Mutating a minibinder against an Austropuccinia psidii RNase H-like domain

The starting design was a 94-residue minibinder that laid its first strand alongside a target strand and rested its helix against a target helix. The target was a reverse transcriptase RNase H-like domain-containing protein from Austropuccinia psidii MF-1, possibly just one domain of it. All structures, and all verdicts on whether binding rose, fell or held, were computed rather than measured.

Target: MPDLKIPFKLYIDASGDELGAALLQVQIINHEPVEGPICFISRKIKPTEARYGESHMECLCLVWALEKLNYFLEGCVYEVKTDCSAVK

Starting binder: PKIIYRMITRIIIHKGDGKMVIDIDIELDDKGRVKAKVEVKDDDGKTIYEDEIRMKAKKANLTREQQRNIVREFLREKVMPKILKFLKKLAKEN

Co-folded model of the target and the binder:
């Protein structure tokens, strides 16, 4: 079970025709910080989604990941790392 | 009105040495009113998006789990689509 006091790290990748996300949380094991995987998810994009540009595809991936992982991510802090050019 | 359930979510989106911070504060009161305050700040701390979204849920003797589910559904169905629309707009402007 994830520790809700420690921030989550969410890695997203919208590459090719797939969306991917990895949810991790930093945990203290034997007095050292270790990133522990919580969940990995992926899906293929739909034909209607293939019309999105690269920046929109990264936004689609972010929202999809948040919606899919919402059960784990209620009421806490998320750090998301992305290559999305929409983020300044 | 008495707040009976509150959910605060912060999303920090990193790109290179820049960042964007999305703050979402959702409150459910004892009259069944749900309110979200959304704020998006850029790397300089400037607010680049701000919104307040409201919904009325059926007032009842809600369990804690029912309150949580109302707020989670509100986030997914009413709040996140607006945030996504804003992010898509920024992507097009780049």
């Amino acid at each position: 079970m994830p520790d809700l006091k420690i921030p989550f790290k969410l890695y997203i990748d919208a590459s090719g025709d797939e969306l991917g996300a990895a949810l991790l949380q930093v945990q203290i094991i034997n007095h050292e910080p270790v990133e522990g995987p919580i969940c990995f998810i992926s899906r293929k994009i739909k034909p209607t989604e293939a019309r999105y540009g690269e920046s929109h595809m990264e936004c689609l991936c972010l929202v999809w990941a948040l919606e899919k992982l919402n059960y784990f991510l209620e009421g806490c802090v998320y750090e998301v790392k992305t290559d999305c050019s929409a983020v300044k | 009105p008495k707040i009976i359930y509150r959910m605060i979510t912060r999303i920090i989106i990193h790109k290179g040495d820049g960042k964007m911070v999305i703050d979402i504060d959702i409150e459910l009161d004892d009259k069944g009113r749900v309110k979200a305050k959304v704020e998006v700040k850029d790397d300089d701390g400037k607010t680049i998006y701000e919104d307040e979204i409201r919904m009325k849920a059926k007032k009842a003797n809600l369990t804690r789990e029912q309150q949580r589910n109302i707020v989670r559904e509100f986030l997914r169905e009413k709040v996140m689509p607006k945030i996504l629309k804003f992010l898509k707009k920024l992507a097009k402007e780049n």

Binder R10, I12 and H14 formed backbone hydrogen bonds with target C76, Y78 and V80, while binder I11, I13, L84 and L87 touched target C59, L62, V63, L66 and Y78 between them. Each mutant was compared with the parent sequence, meaning the best design so far.

The first mutant combined R72Q and L84I in the helix, where R72 had touched target Y71 and E74, and L84 target C59 and V63. Predicted binding was about the same. Q72 only grazed E74, while I84 met target L66 and E67, plausibly keeping a useful hydrophobic contact.

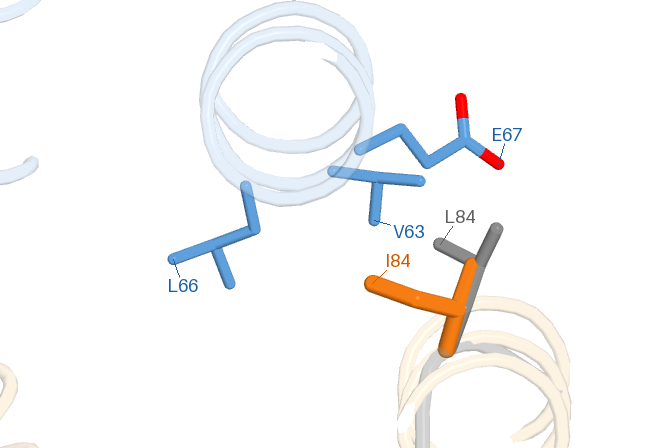
L84I near target V63, L66 and E67, with the old side chain gray, the new one orange and target residues blue. Only one of the repeated predictions is pictured each time, with dashes for its possible hydrogen bonds; the description keeps to bonds found in a majority of the models.

Next came K88A and N94T. Binder K88, in the helix, had touched and hydrogen-bonded to target H56; the terminal N94 had no steady partner. The prediction hardly moved. A88 lost its contact and T94 hydrogen-bonded to target S85, possibly an even trade.

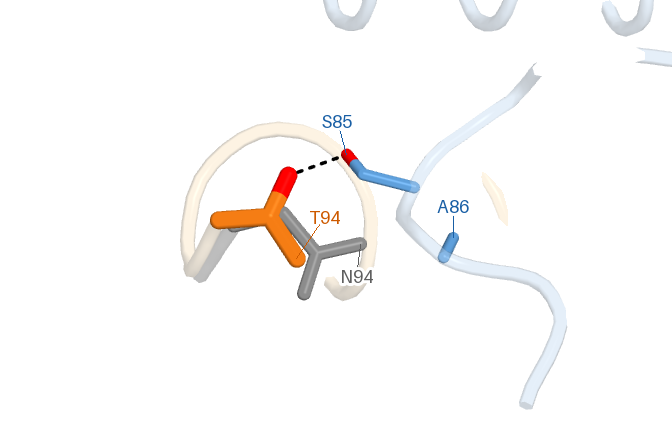
N94T beside target S85 and A86.

M20F, in the second strand, and L90A, in the helix, replaced residues with no consistent target contact. This mutant came out behind in the prediction. No reliable pose emerged, so the contacts offered no explanation.

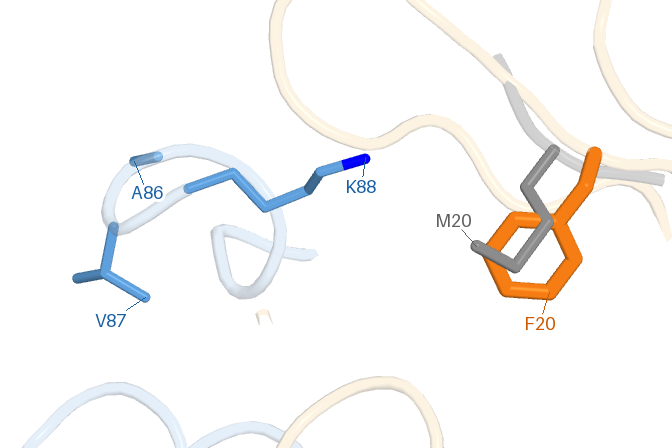
M20F near target A86, V87 and K88.

K92R swapped a helix lysine that lay against target H56. Predicted binding was essentially unchanged. The arginine found no lasting partner, suggesting that the H56 contact mattered little.

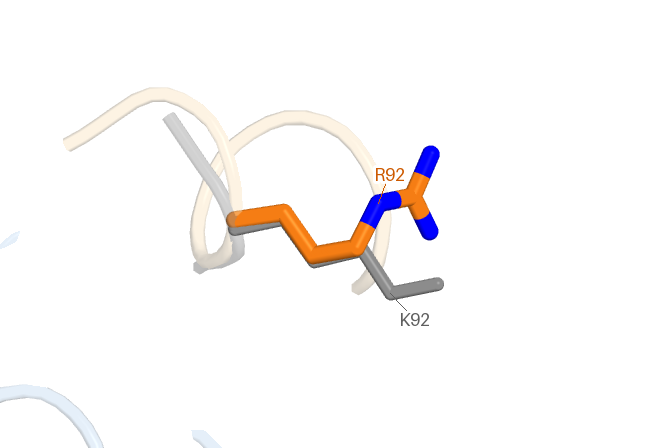
K92R, with no target residue close enough to draw.

I11W and H14L both changed the first strand, where I11 touched target L66 and Y78 and H14 paired with the backbone of target V80. Predicted binding was weaker, and the complex could not be placed with confidence. Tryptophan may have crowded the interface, though neither mutation was tested alone.

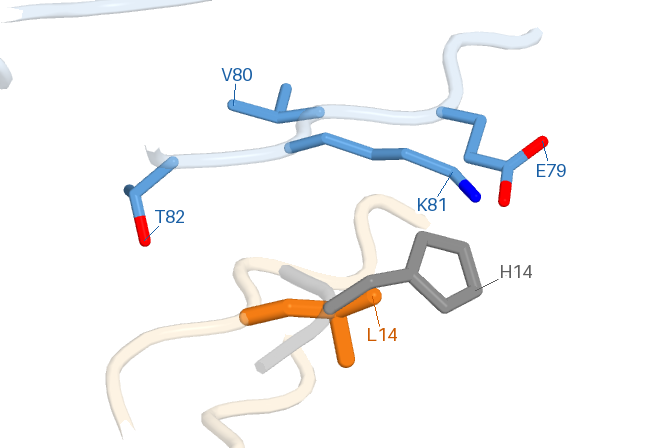
H14L beside target E79, V80, K81 and T82.

G18D, in the second strand, and D43N, in a loop, altered positions without steady target contacts. The pair came out ahead in the prediction and became the parent sequence. D18 now lay against target K88, which N43 also brushed. An acid near that lysine makes electrostatic sense, but the gain could not be assigned to either mutation.

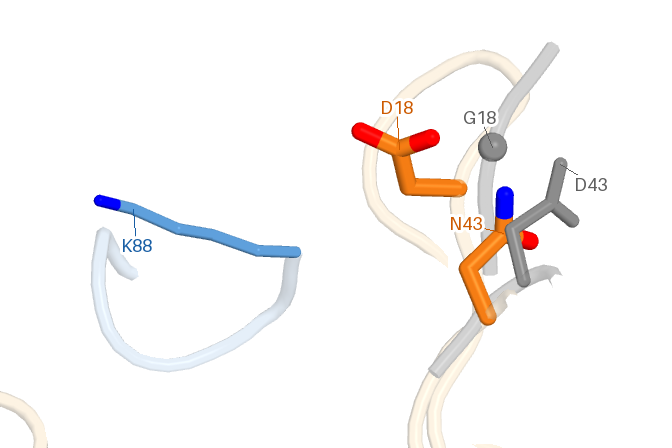
G18D and D43N around target K88.

I13W and A91L enlarged a strand residue touching target L62, V80 and V87 and a helix residue touching target C59. Predicted binding was far weaker. There was no dependable pose to inspect; perhaps one or both side chains were too big for this hydrophobic patch.

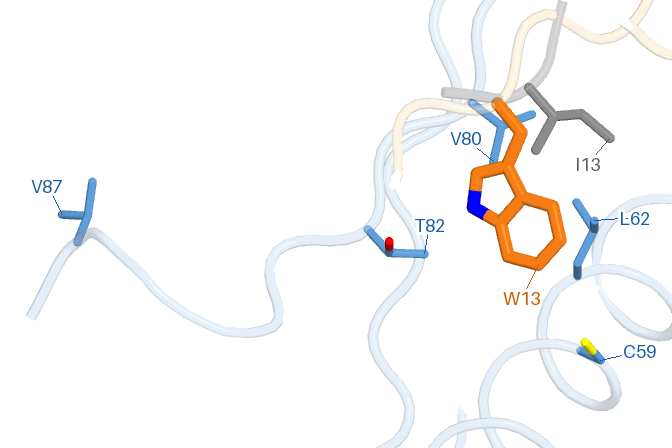
I13W among target C59, L62, V80, T82 and V87.

H14L returned, now with L75N in the helix. In this parent sequence, H14 hydrogen-bonded to target E79 and the backbone of V80 and T82, while L75 touched target L73. The mutant came out far ahead in the prediction, and both mutations were kept. L14 preserved the backbone pairing and rested against target E79 and K81, N75 hydrogen-bonded to target E74, and binder K15 gained a salt bridge to target E58. Either mutation could have driven the gain, but the result pointed toward I11W as the earlier problem.

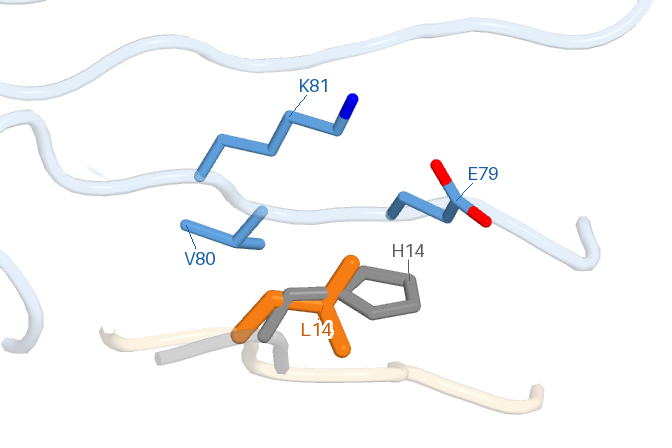
H14L against target E79, V80 and K81.

I11M and A91Q followed, with I11 sitting on target L66 and Y78 and A91 on target H56 and C59. The mutant finished about level in the prediction. Both retained those contacts, and Q91 added target S55. Flexible side chains apparently could adapt here.

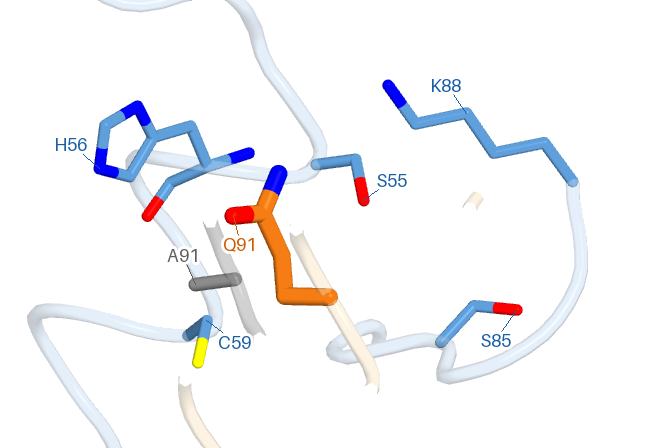
A91Q near target S55, H56 and C59.

L87E put an acid in place of a helix leucine touching target V63. Predicted binding weakened. E87 scarcely reached target C59 and L62, and binder I11 lost target L66. A charge was probably costly beside this nonpolar surface.

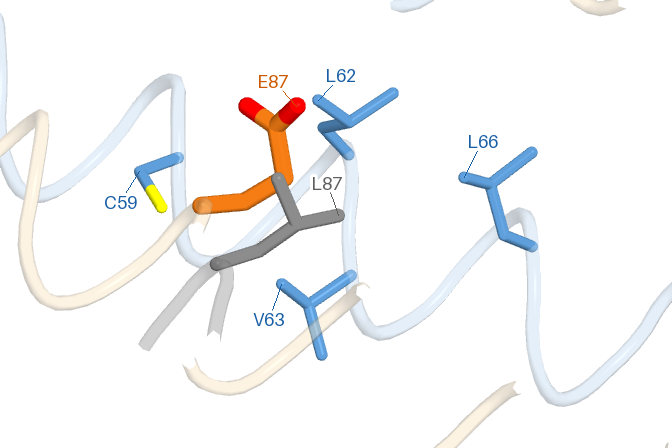
L87E facing target C59, L62, V63 and L66.

K88P replaced the binder lysine that now leaned on target V63. It made no real difference to predicted binding. P88 touched target C59 and V63. Proline often disrupts helices, but was perhaps tolerated this near the end.

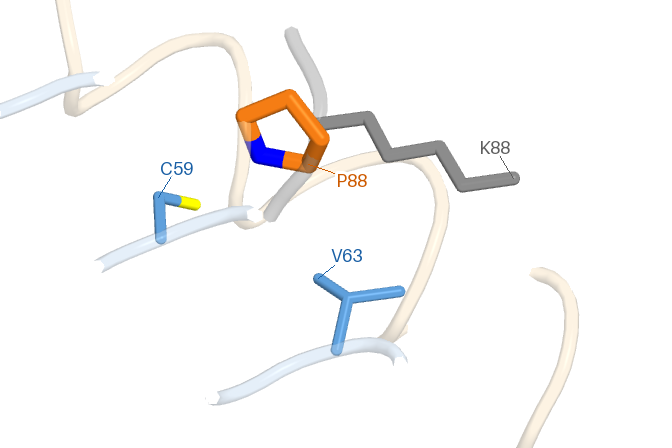
K88P beside target C59 and V63.

N75R and R76H changed neighbors in the helix: N75 hydrogen-bonded to target E74, and R76 just reached target N70. This mutant fell far behind in the prediction. R75 turned to target L73 and the N70 backbone, and H76 touched N70. The E74 bond disappeared, as did contacts from binder M7 and T9 to target G75 and the K15 salt bridge, suggesting a shifted interface.

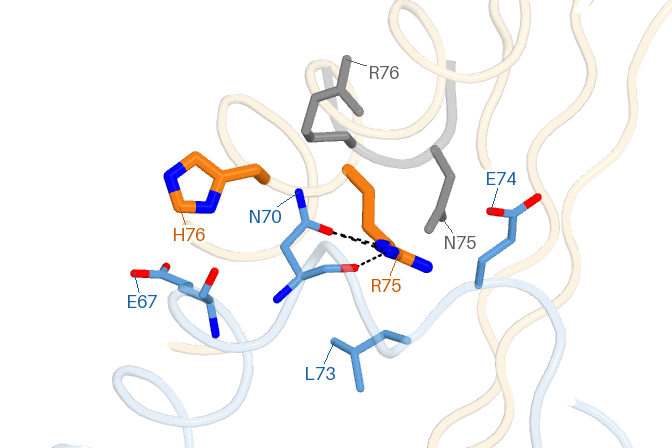
N75R and R76H near target E67, N70, L73 and E74.

K19S shortened a second-strand residue that had no stable target contact. Predicted binding was stronger, making this the new parent sequence. S19 only skimmed target V87 and K88, but binder D18 regained target K88, and binder K15 exchanged its salt bridge for contacts with target D83 and V87. Removing a long, positive side chain may have let that target loop settle closer.

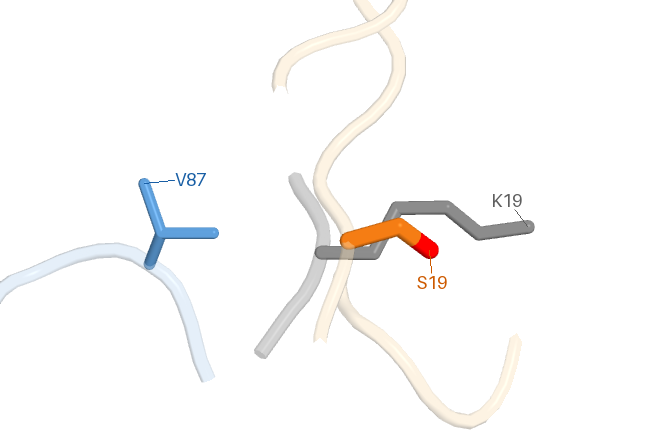
K19S beside target V87.

R10K and K15R kept their charges in the first strand. R10 had paired with target C76 and Y78 and touched V77; K15 had touched target D83 and V87. Predicted binding held roughly steady. All those contacts survived, which probably explains it, and R15's added contact with target S85 and hydrogen bond to the V87 backbone brought no clear benefit.

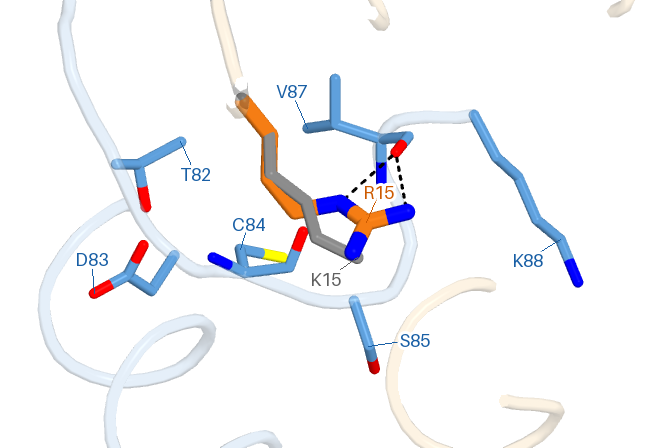
K15R near target D83, S85 and V87.

I11V and L14V trimmed the same strand, where I11 touched target Y78 and L14 paired with target V80 and T82. The pair came out behind in the prediction. Those contacts remained and V14 touched target E79 and K81, but binder N43 lost a backbone hydrogen bond to target K88. The smaller side chains may have filled the space less well, though the contacts did not clearly show it.

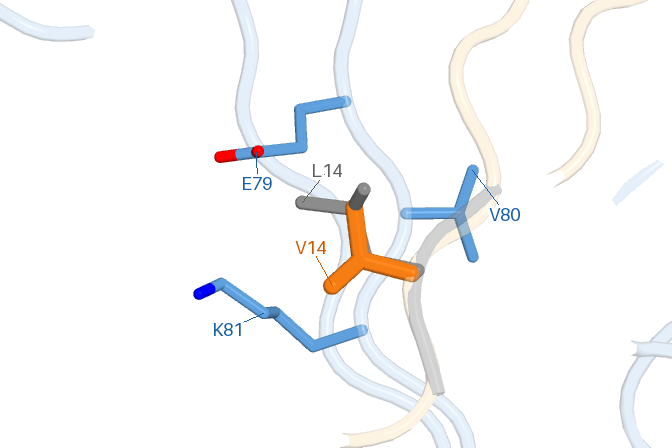
L14V beside target E79, V80 and K81.

L14Q and L87A replaced the leucine paired with target V80 and T82 and the one lightly touching target V63 and L66. Predicted binding was much weaker. Q14 kept the pairing and touched target E79, while A87 barely met target C59. Binder K15, D18 and M20 lost contacts with target D83, K88 and V87, respectively. Losing hydrophobic bulk was a plausible cause, consistent with L87E, but neither mutation was isolated.

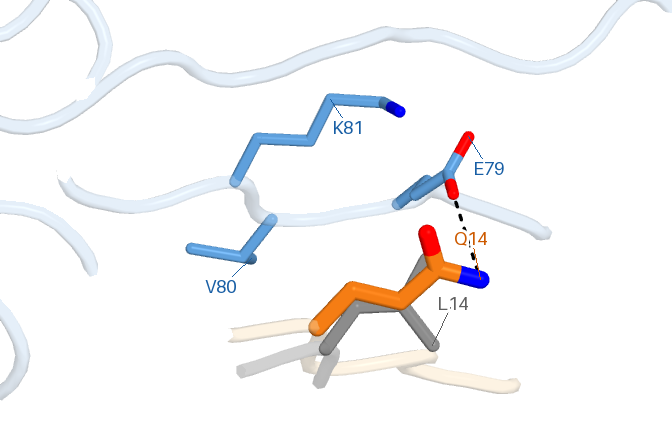
L14Q beside target E79, V80 and K81.

The best design overall carried H14L, G18D, K19S, D43N and L75N. It had a confidently modelled interface and came out far ahead of the starting design in the prediction.

Final binder: PKIIYRMITRIIILKGDDSMVIDIDIELDDKGRVKAKVEVKDNDGKTIYEDEIRMKAKKANLTREQQRNIVREFNREKVMPKILKFLKKLAKEN

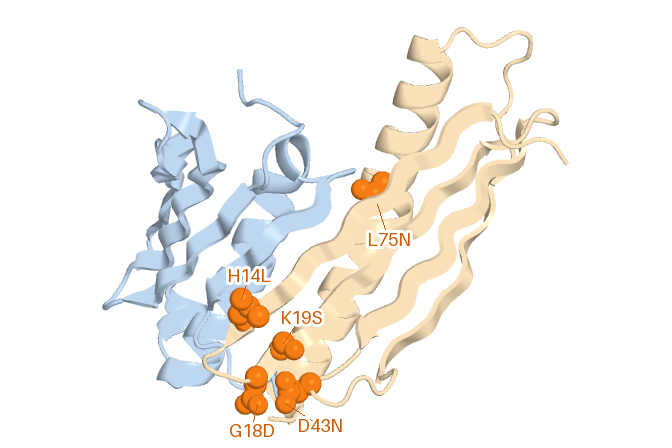
The final complex, with the target pale blue, the binder pale orange and the changed side chains as orange spheres.

The predictions favored a binder whose positions 10, 12 and 14 paired with the target backbone from C76 to T82. Medium-sized hydrophobic side chains at binder 11, 13, 84 and 87 suited the patch formed by target L62, V63, L66, Y78 and V80. Leucine at 14 with asparagine at 75, the latter reaching target E74, was the favored combination. Near target V87 and K88, the predictions preferred aspartate at 18 together with asparagine at 43, and serine over lysine at 19. Binder 88 and 92 were forgiving.

The predictions argued against glutamate at 87. On the less certain evidence of double mutants, they also disfavored tryptophan at 11 or 13, shrinking the leucines at 14 or 87, the N75R and R76H pair, and the M20F and L90A pair.